Binder design against a Bacillus DUF370 protein

The target is a DUF370 domain-containing protein from an unclassified Bacillus.

Target sequence: MYIHVGENIMVRADEMIVMLAKETVQASEQMQKLLEEKEEQIIDIANGPYKSIVFTESDIYLSPIATSTLKRQITELNNHALFI

Starting minibinder: QEEEEEEDDDDENKPKMYIYIIMVSSLKAAKKLAIILLYVLGDPSDEDEEISKIIKENSSLEEIQKLIRKIIKKYREKNPGEPLEIIIIIPSQ

Predicted complex (target, then binder):
Amino acid sequence: MYIHVGENIMVRADEMIVMLAKETVQASEQMQKLLEEKEEQIIDIANGPYKSIVFTESDIYLSPIATSTLKRQITELNNHALFI
Amino acid sequence: QEEEEEEDDDDENKPKMYIYIIMVSSLKAAKKLAIILLYVLGDPSDEDEEISKIIKENSSLEEIQKLIRKIIKKYREKNPGEPLEIIIIIPSQ
């Protein structure tokens, strides 16, 4: 099961950890520091402004696709989603 | 390219509803998720100690998953009425 994160890049859903909106990341100084420390794992798909950050087990993707759109892909592939 | 024009302030102009969590079955992934959630939802004063415990302790996957749920619950209790959408996706196998 694969999720499209932009520029014809596909990520296995079972390797995804979390998807964060840019706003959520920018509100956290500790997360911004983490991204600076992990720069070598960052794959910039957006080539400019990004809308979401997708963490996987091995890499961090800067995606031009909004988290609401990414969520829609996941819920359509997996009919069992829990809202808290 | 800079995107601060639409959201250059904290979170007053836009709701913080874009945290989508996929509950993973591996211990390494669960630990990474717990750390990420502590950074975005947790109390900054406690983050370094809790992160060190997650990394150093010989925790089971169930214990880390319970910690993740605690972090989310604490955040919602401290921030009642704040628009926050958290979705936990159970892997299909």
């Amino acid at each position: 099961m694969y999720i499209h994160v932009g520029e014809n890049i596909m990520v296995r859903a079972d390797e995804m950890i979390v998807m964060l909106a840019k706003e959520t990341v920018q509100a956290s100084e500790q997360m911004q520091k983490l991204l600076e420390e992990k720069e070598e794992q960052i794959i910039d798909i957006a080539n400019g402004p990004y809308k979401s950050i997708v963490f996987t087990e091995s890499d961090i993707y800067l995606s031009p696709i909004a988290t609401s759109t990414l969520k829609r892909q996941i819920t359509e592939l997996n009919n069992h989603a829990l809202f808290i | 390219q800079e995107e601060e024009e639409e959201e250059d302030d904290d979170d007053e102009n836009k709701p913080k509803m874009y945290i989508y969590i996929i509950m993973v079955s591996s211990l390494k992934a669960a630990k990474k998720l717990a750390i990420i959630l502590l950074y975005v939802l947790g109390d900054p004063s406690d983050e370094d100690e809790e992160i060190s415990k997650i990394i150093k302790e010989n925790s089971s996957l169930e214990e880390i998953q319970k910690l993740i749920r605690k972090i989310i619950k604490k955040y919602r209790e401290k921030n009642p009425g704040e628009p926050l959408e958290i979705i936990i996706i159970i892997p299909s196998q």

All structures and rankings here are computed predictions, and none has been tested by experiment.

The first mutant is E3T+E7D+I19V. The binder's Glu3 and Glu7 have no stable target contact, while Ile19, in strand 1, rests against target Leu20. It ranks level with the starting design, which remains the current lead. Val19 still reaches that leucine, so a smaller branched side chain appears sufficient.

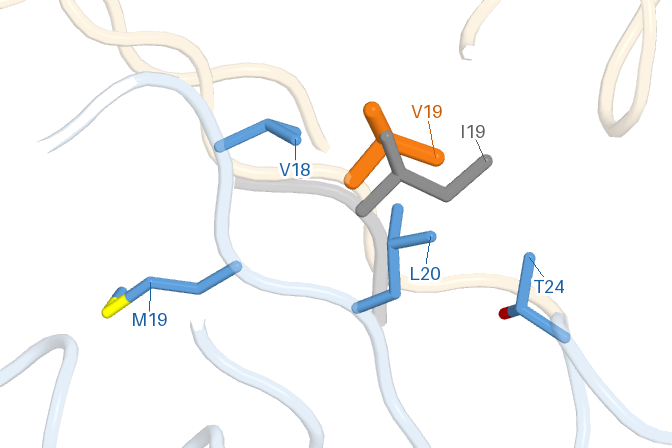
I19V near target Val18, Met19, Leu20 and Thr24, with the old side chain gray, the new one orange and the target blue. Each close-up shows one of several predicted models, with close polar atoms joined by dashes; only those that persist from model to model count as bonds in the text.

L33T+V40L+I88M+I89E changes two parts of the binder. In helix 1, Leu33 touches target Ile17 and Val18, and Val40 target Thr24 and Met31. In strand 2, Ile88 meets target Leu82 and Ile84, and Ile89 target Ile74. The mutant ranks lower. Leu40 trades target Thr24 for Leu20, Thr33 keeps only Ile17, Met88 disengages, and Glu89 hydrogen-bonds to Asn78 instead. Lost hydrophobic contact is a plausible cause.

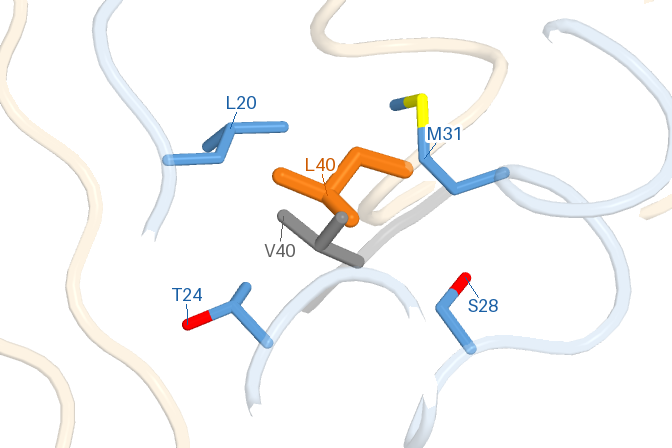
V40L with target Leu20, Thr24, Ser28 and Met31.

L33P+E47D+I88G+P91S revisits binder Leu33 and Ile88, along with Glu47, which grazes target Gln30, and the unengaged Pro91. It ranks far lower, and the binder cannot be placed reliably. Proline in a helix and glycine in a strand may both undermine the fold.

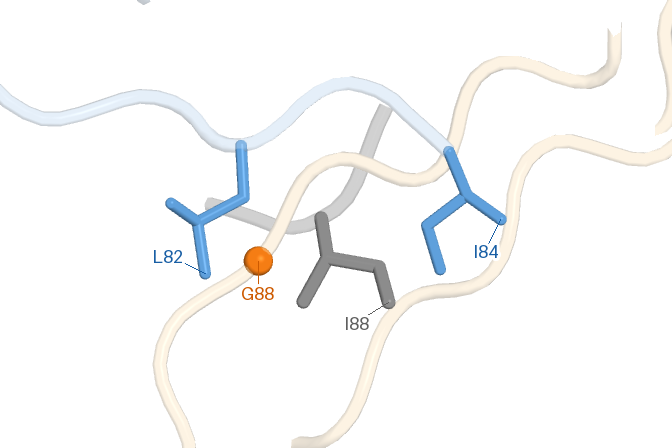
I88G overlaid on the earlier pose, beside target Leu82 and Ile84.

In E4A+E7S+A29V+Y39A, the binder's two glutamates have no lasting partners, Ala29 touches target Glu57, and Tyr39 lies against target Gln30, Met31 and Leu34. The ranking holds about steady, and the current lead stays. Val29 adds target Ile17, while Ala39 loses Leu34 but keeps a backbone hydrogen bond to Ser28. The ring seems dispensable here, unless the valine compensates.

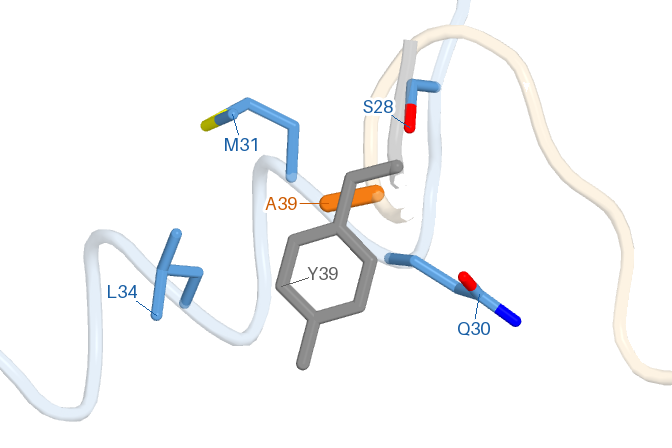
Y39A with target Ser28, Gln30, Met31 and Leu34.

Next is D11N+Y18N+V40L+I90R. Binder Asp11 is unengaged, Tyr18 brushes the target around Leu20, Val40 touches target Thr24 and Met31, and Ile90 meets target His80 and Leu82. This mutant ranks higher and becomes the current lead. The pose shifts, Arg90 has no stable contact, and Leu40 spans target Leu20, Thr24 and Met31. Leucine may fill that patch better, but it also appeared in a lower-ranking mutant and cannot take sole credit.

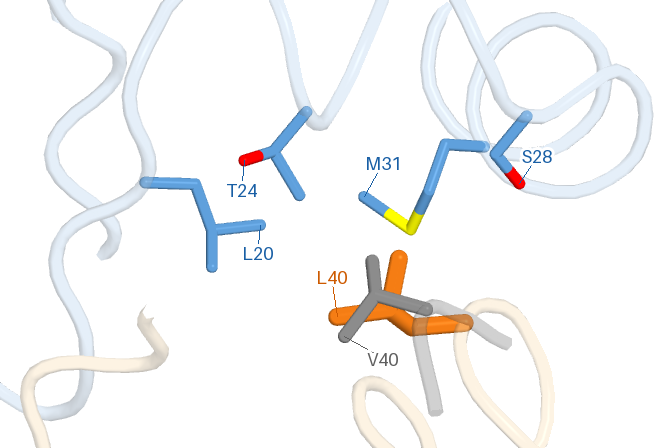
V40L among target Leu20, Thr24, Ser28 and Met31.

Y20E+I22W+K32F alters binder Tyr20 and Ile22, which pair backbone to backbone with target Met19 and Ile17, and Lys32, which hydrogen-bonds to target Glu57's backbone. It ranks lower. The strand pairing survives, Trp22 reaches further, and Glu20 forms a salt bridge with target Lys71 while losing Thr67. Phe32 cannot make the lysine's hydrogen bond, which may outweigh those gains.

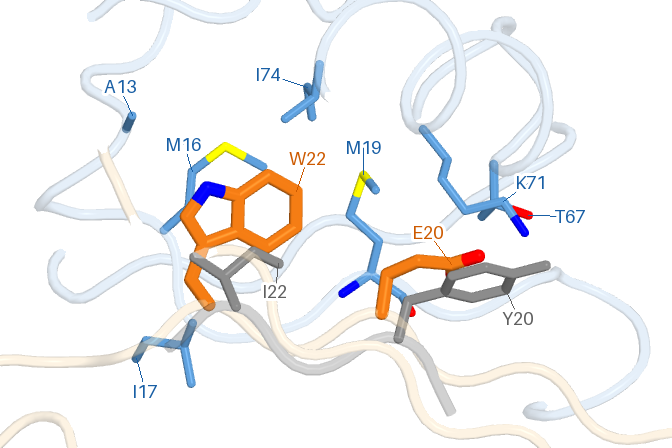
I22W and Y20E with target Met16, Ile17, Met19, Thr67 and Lys71.

Y39L+L40F replaces binder Tyr39, now touching target Gln30, Lys33 and Leu34 and hydrogen-bonding to Glu37, and Leu40, set against target Leu20, Thr24 and Met31. The pair ranks far lower. Leu39 retains only target Leu34, and Phe40 extends to Val25 and Ser28. Since alanine was tolerated at 39 earlier, crowding by the phenylalanine is the likelier explanation.

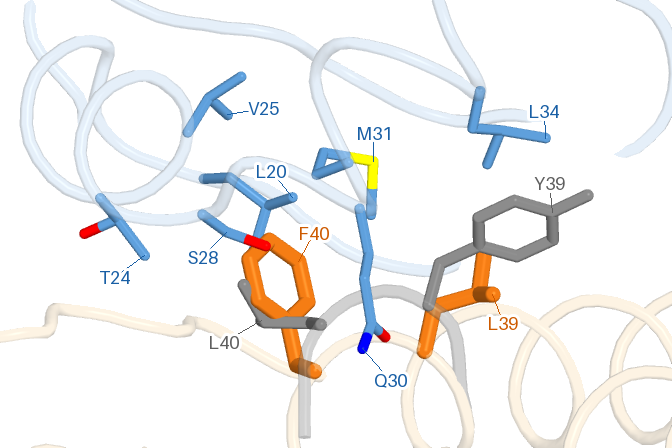
L40F and Y39L with target Leu20, Thr24, Gln30, Met31 and Leu34.

A29K+E47K puts lysines at binder Ala29, which touches target Ile17 and Glu57, and helix 2's Glu47, which hydrogen-bonds to target Gln30. It ranks higher, and both substitutions are carried forward. Lys47 keeps the same contacts, while Lys29 adds hydrogen bonds to the backbone of target Asp14 and Met16. Those bonds probably help, as may the added positive charge near an acidic patch.

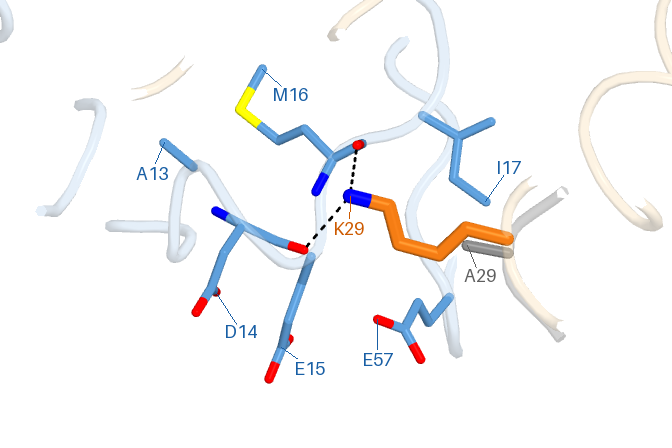
A29K with target Asp14, Met16, Ile17 and Glu57.

K29R+L33I+I87E+I89F changes that new Lys29, together with binder Leu33 on target Ile17, Ile87 on target Lys71, and Ile89 on target Lys71 and Ile74. The result ranks far lower. Arg29 and Glu87 gain salt bridges to target Glu57 and Lys71, and the other two keep their partners. The arginine loses the bond to target Met16, which may matter more than the charge pairs.

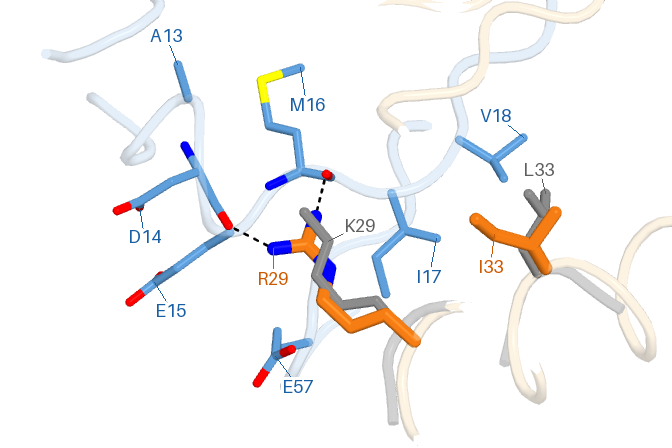
K29R and L33I with target Asp14, Met16, Ile17 and Glu57.

In M17V+P44G+N79T, binder Met17 touches target Thr24, the loop residue Pro44 touches target Gln30, and Asn79 has no regular partner. This mutant ranks far lower. Val17 only skims the threonine and Gly44 loses contact. These small losses hardly explain the drop, though glycine may also loosen the loop.

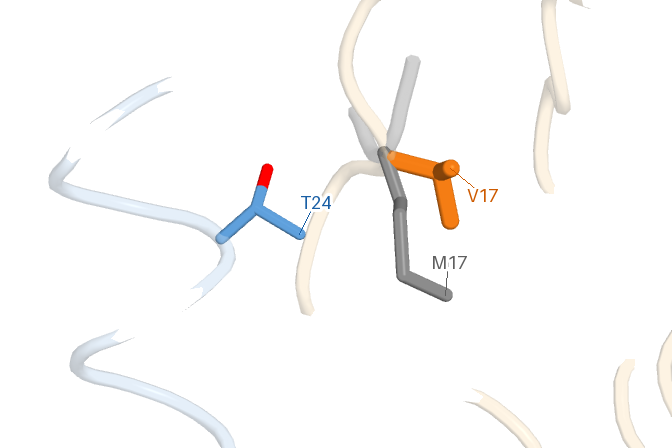
M17V beside target Thr24.

K32R+L40F enlarges binder Lys32, bonded to target Glu57's backbone, and Leu40, on the target's Leu20 and Met31 patch. It ranks far below the current lead. Arg32 adds hydrogen bonds to target Gln41, Thr56 and Asp59, but binder Lys29 loses its bond to target Met16. Phe40 again extends to target Ser28, strengthening the suspicion that it is too bulky.

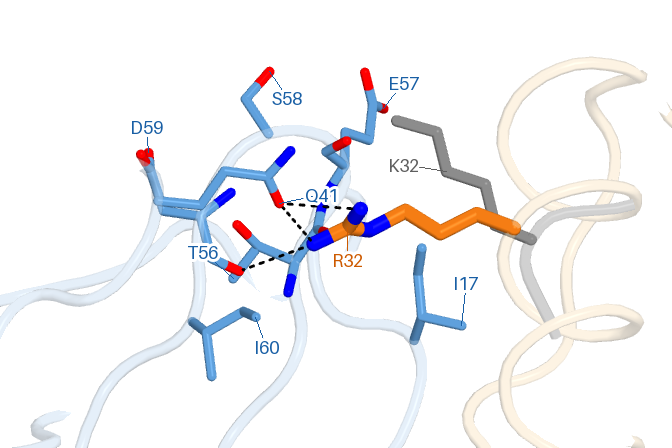
K32R with target Ile17, Gln41, Thr56, Glu57 and Asp59.

I22H+I89S makes two binder strand residues polar: Ile22, against target Met16 and Ile17, and Ile89, against target Lys71 and Ile74. It ranks far lower. The pose moves and neither replacement holds a contact, with even the backbone pairing at 22 gone. One or both isoleucines probably anchor the binder.

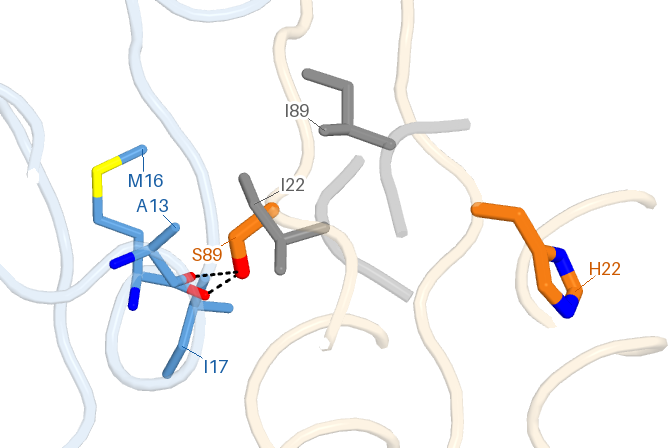
I22H and I89S near target Ala13, Met16 and Ile17, with the old binder overlaid on the new pose.

L33E+I87V+I89L replaces binder Leu33, on target Ile17, and the two strand 2 isoleucines that share target Lys71. Again the mutant ranks far lower. Val87 loses contact, Leu89 keeps its partners, and Glu33 still meets target Ile17. A charge against that hydrophobic side chain is probably costly, and binder Lys29 also loses its bond to target Met16.

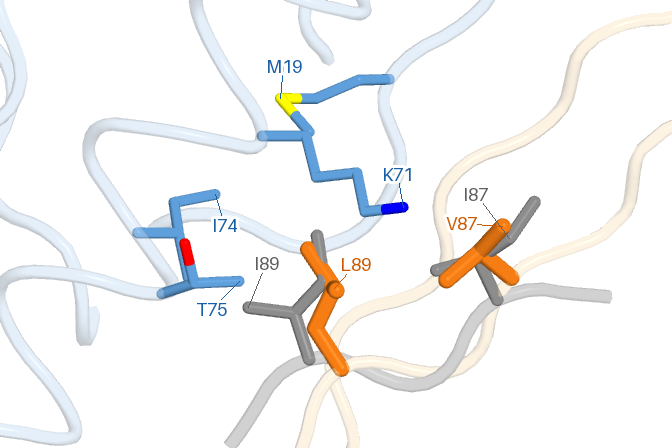
I89L and I87V with target Met19, Lys71, Ile74 and Thr75.

K28R+P91V+S92H works at the edges. Binder Lys28 grazes target Glu57, Pro91 brushes target Met1 and Asn78, and Ser92 touches Met1 and makes a backbone hydrogen bond to Asn78. The mutant ranks higher and takes over as the current lead. Arg28 forms a salt bridge with target Glu57, Val91 settles against Met1 and Ala13, and His92 keeps the bond while resting on Asn78 and Leu82. Each could contribute by extending the interface.

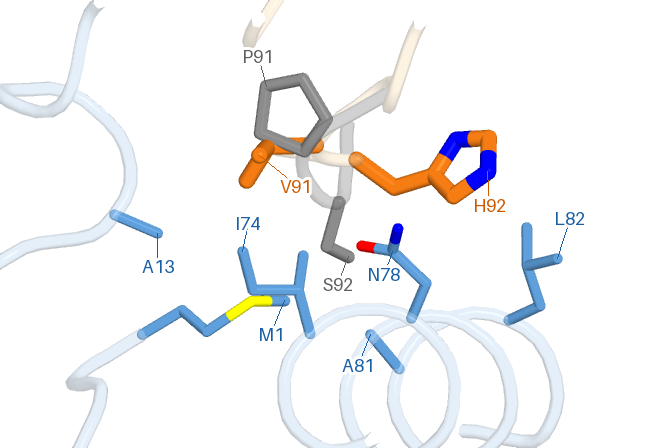
S92H and P91V with target Met1, Ala13, Asn78 and Leu82.

K16T+I19F+Y39W+I87D involves the binder's unengaged Lys16, Ile19 on target Leu20, Tyr39 hydrogen-bonded to target Glu37, and Ile87, now only skimming target Lys71. It ranks far lower. Phe19 adds target Val18, Trp39 spreads wider but loses the hydrogen bond, and Asp87 forms a salt bridge with target Lys71. The larger rings may fit poorly, or aspartate may weaken the strand.

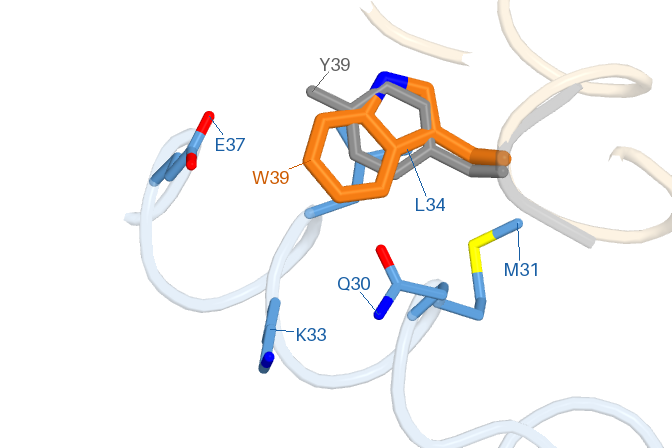
Y39W with target Gln30, Lys33, Leu34 and Glu37.

R28Q+K29L+L40W+P44R changes binder Arg28 and Lys29, which hold target Glu57 and the Asp14 and Met16 backbone, plus Leu40 on target Met31 and Pro44 on target Gln30. This ranks far lower. Gln28 and Leu29 give up those polar bonds, and Trp40 adds bulk without new partners. Either could explain the fall, despite a salt bridge from Arg44 to target Glu29.

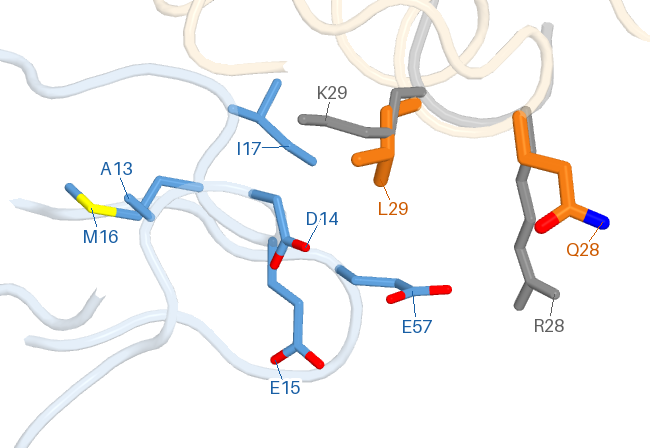
K29L and R28Q with target Asp14, Met16, Ile17 and Glu57.

I21P+K70L alters binder Ile21, which lightly touches target Ile17 and Val18 from strand 1, and the unengaged Lys70 in helix 3. The pair ranks far lower. The pose shifts, and binder Met17 and Ile22 lose target Thr24 and Met19. Proline lacks a backbone NH and probably distorts the pairing strand.

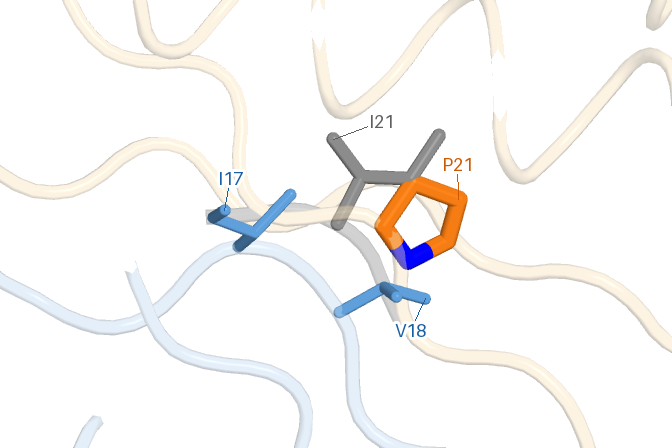
I21P beside target Ile17 and Val18.

E2L+I21P+I89L combines the same substitution at binder Ile21 with changes to the unengaged Glu2 and to Ile89, on target Lys71 and Ile74. It too ranks far lower. In a shifted pose, binder Ile87 replaces Tyr20 as the backbone partner of target Met19, and Leu89 moves toward Ala13 and Met16. Proline is again the main suspect.

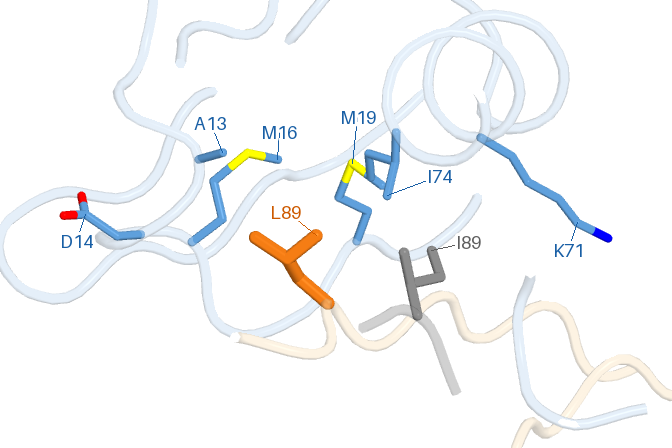
I89L with target Ala13, Met16, Lys71 and Ile74.

K16Q+I19V+K32D+I36F changes the binder's unengaged Lys16, Ile19 on target Leu20, Lys32 bonded to target Glu57's backbone, and Ile36 on target Val18 and Phe55. It ranks far lower. Asp32 loses the bond and brings negative charge near the glutamate. Phe36 reaches target Leu20 and Met31, while binder Leu40 loses target Thr24. With Val19 tolerated earlier, repulsion or crowding seems the likelier cause.

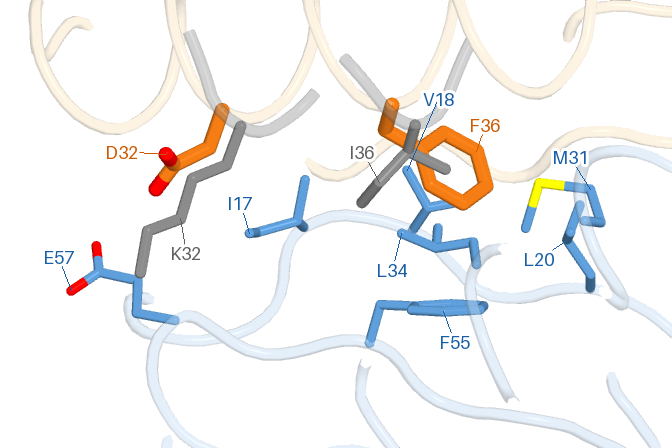
I36F and K32D with target Ile17, Val18, Met31, Phe55 and Glu57.

The best design overall carries D11N+Y18N+K28R+A29K+V40L+E47K+I90R+P91V+S92H. It ranks far higher than the start, with a confidently predicted interface.

Final sequence: QEEEEEEDDDNENKPKMNIYIIMVSSLRKAKKLAIILLYLLGDPSDKDEEISKIIKENSSLEEIQKLIRKIIKKYREKNPGEPLEIIIIRVHQ

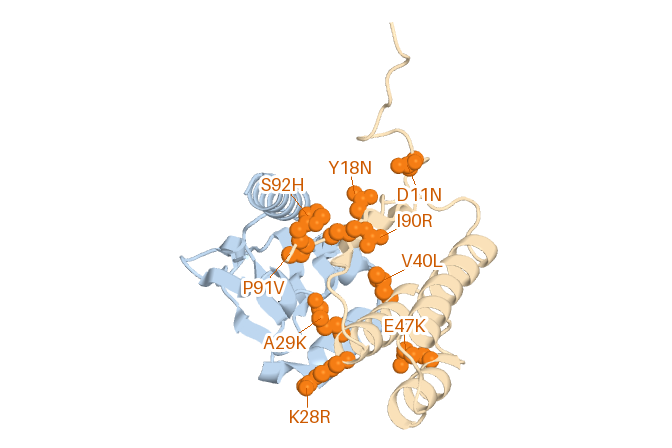
The final complex, with the target pale blue, the binder pale orange and the substituted side chains as orange spheres.

The predictions favor an intact binder strand, with Tyr20 and Ile22 pairing along target Met19 and Ile17. Around it they favor medium aliphatic side chains: binder Leu33, Ile36 and Leu40 over target Ile17, Val18, Leu20, Met31 and Phe55, and Ile89 against target Ile74. The acidic edge at target Asp14 and Glu57 suits binder Arg28, Lys29 and Lys32, with the lysines bonding to backbone. Binder Val91 and His92 extend coverage to target Met1, Asn78 and Leu82.

The predictions disfavor proline in the pairing strand, aromatics at binder position 40, and polar residues at 22, 33 or 89. Salt bridges to target Lys71 never rescue a mutant. Because substitutions always come in groups, these preferences are inferences rather than isolated effects.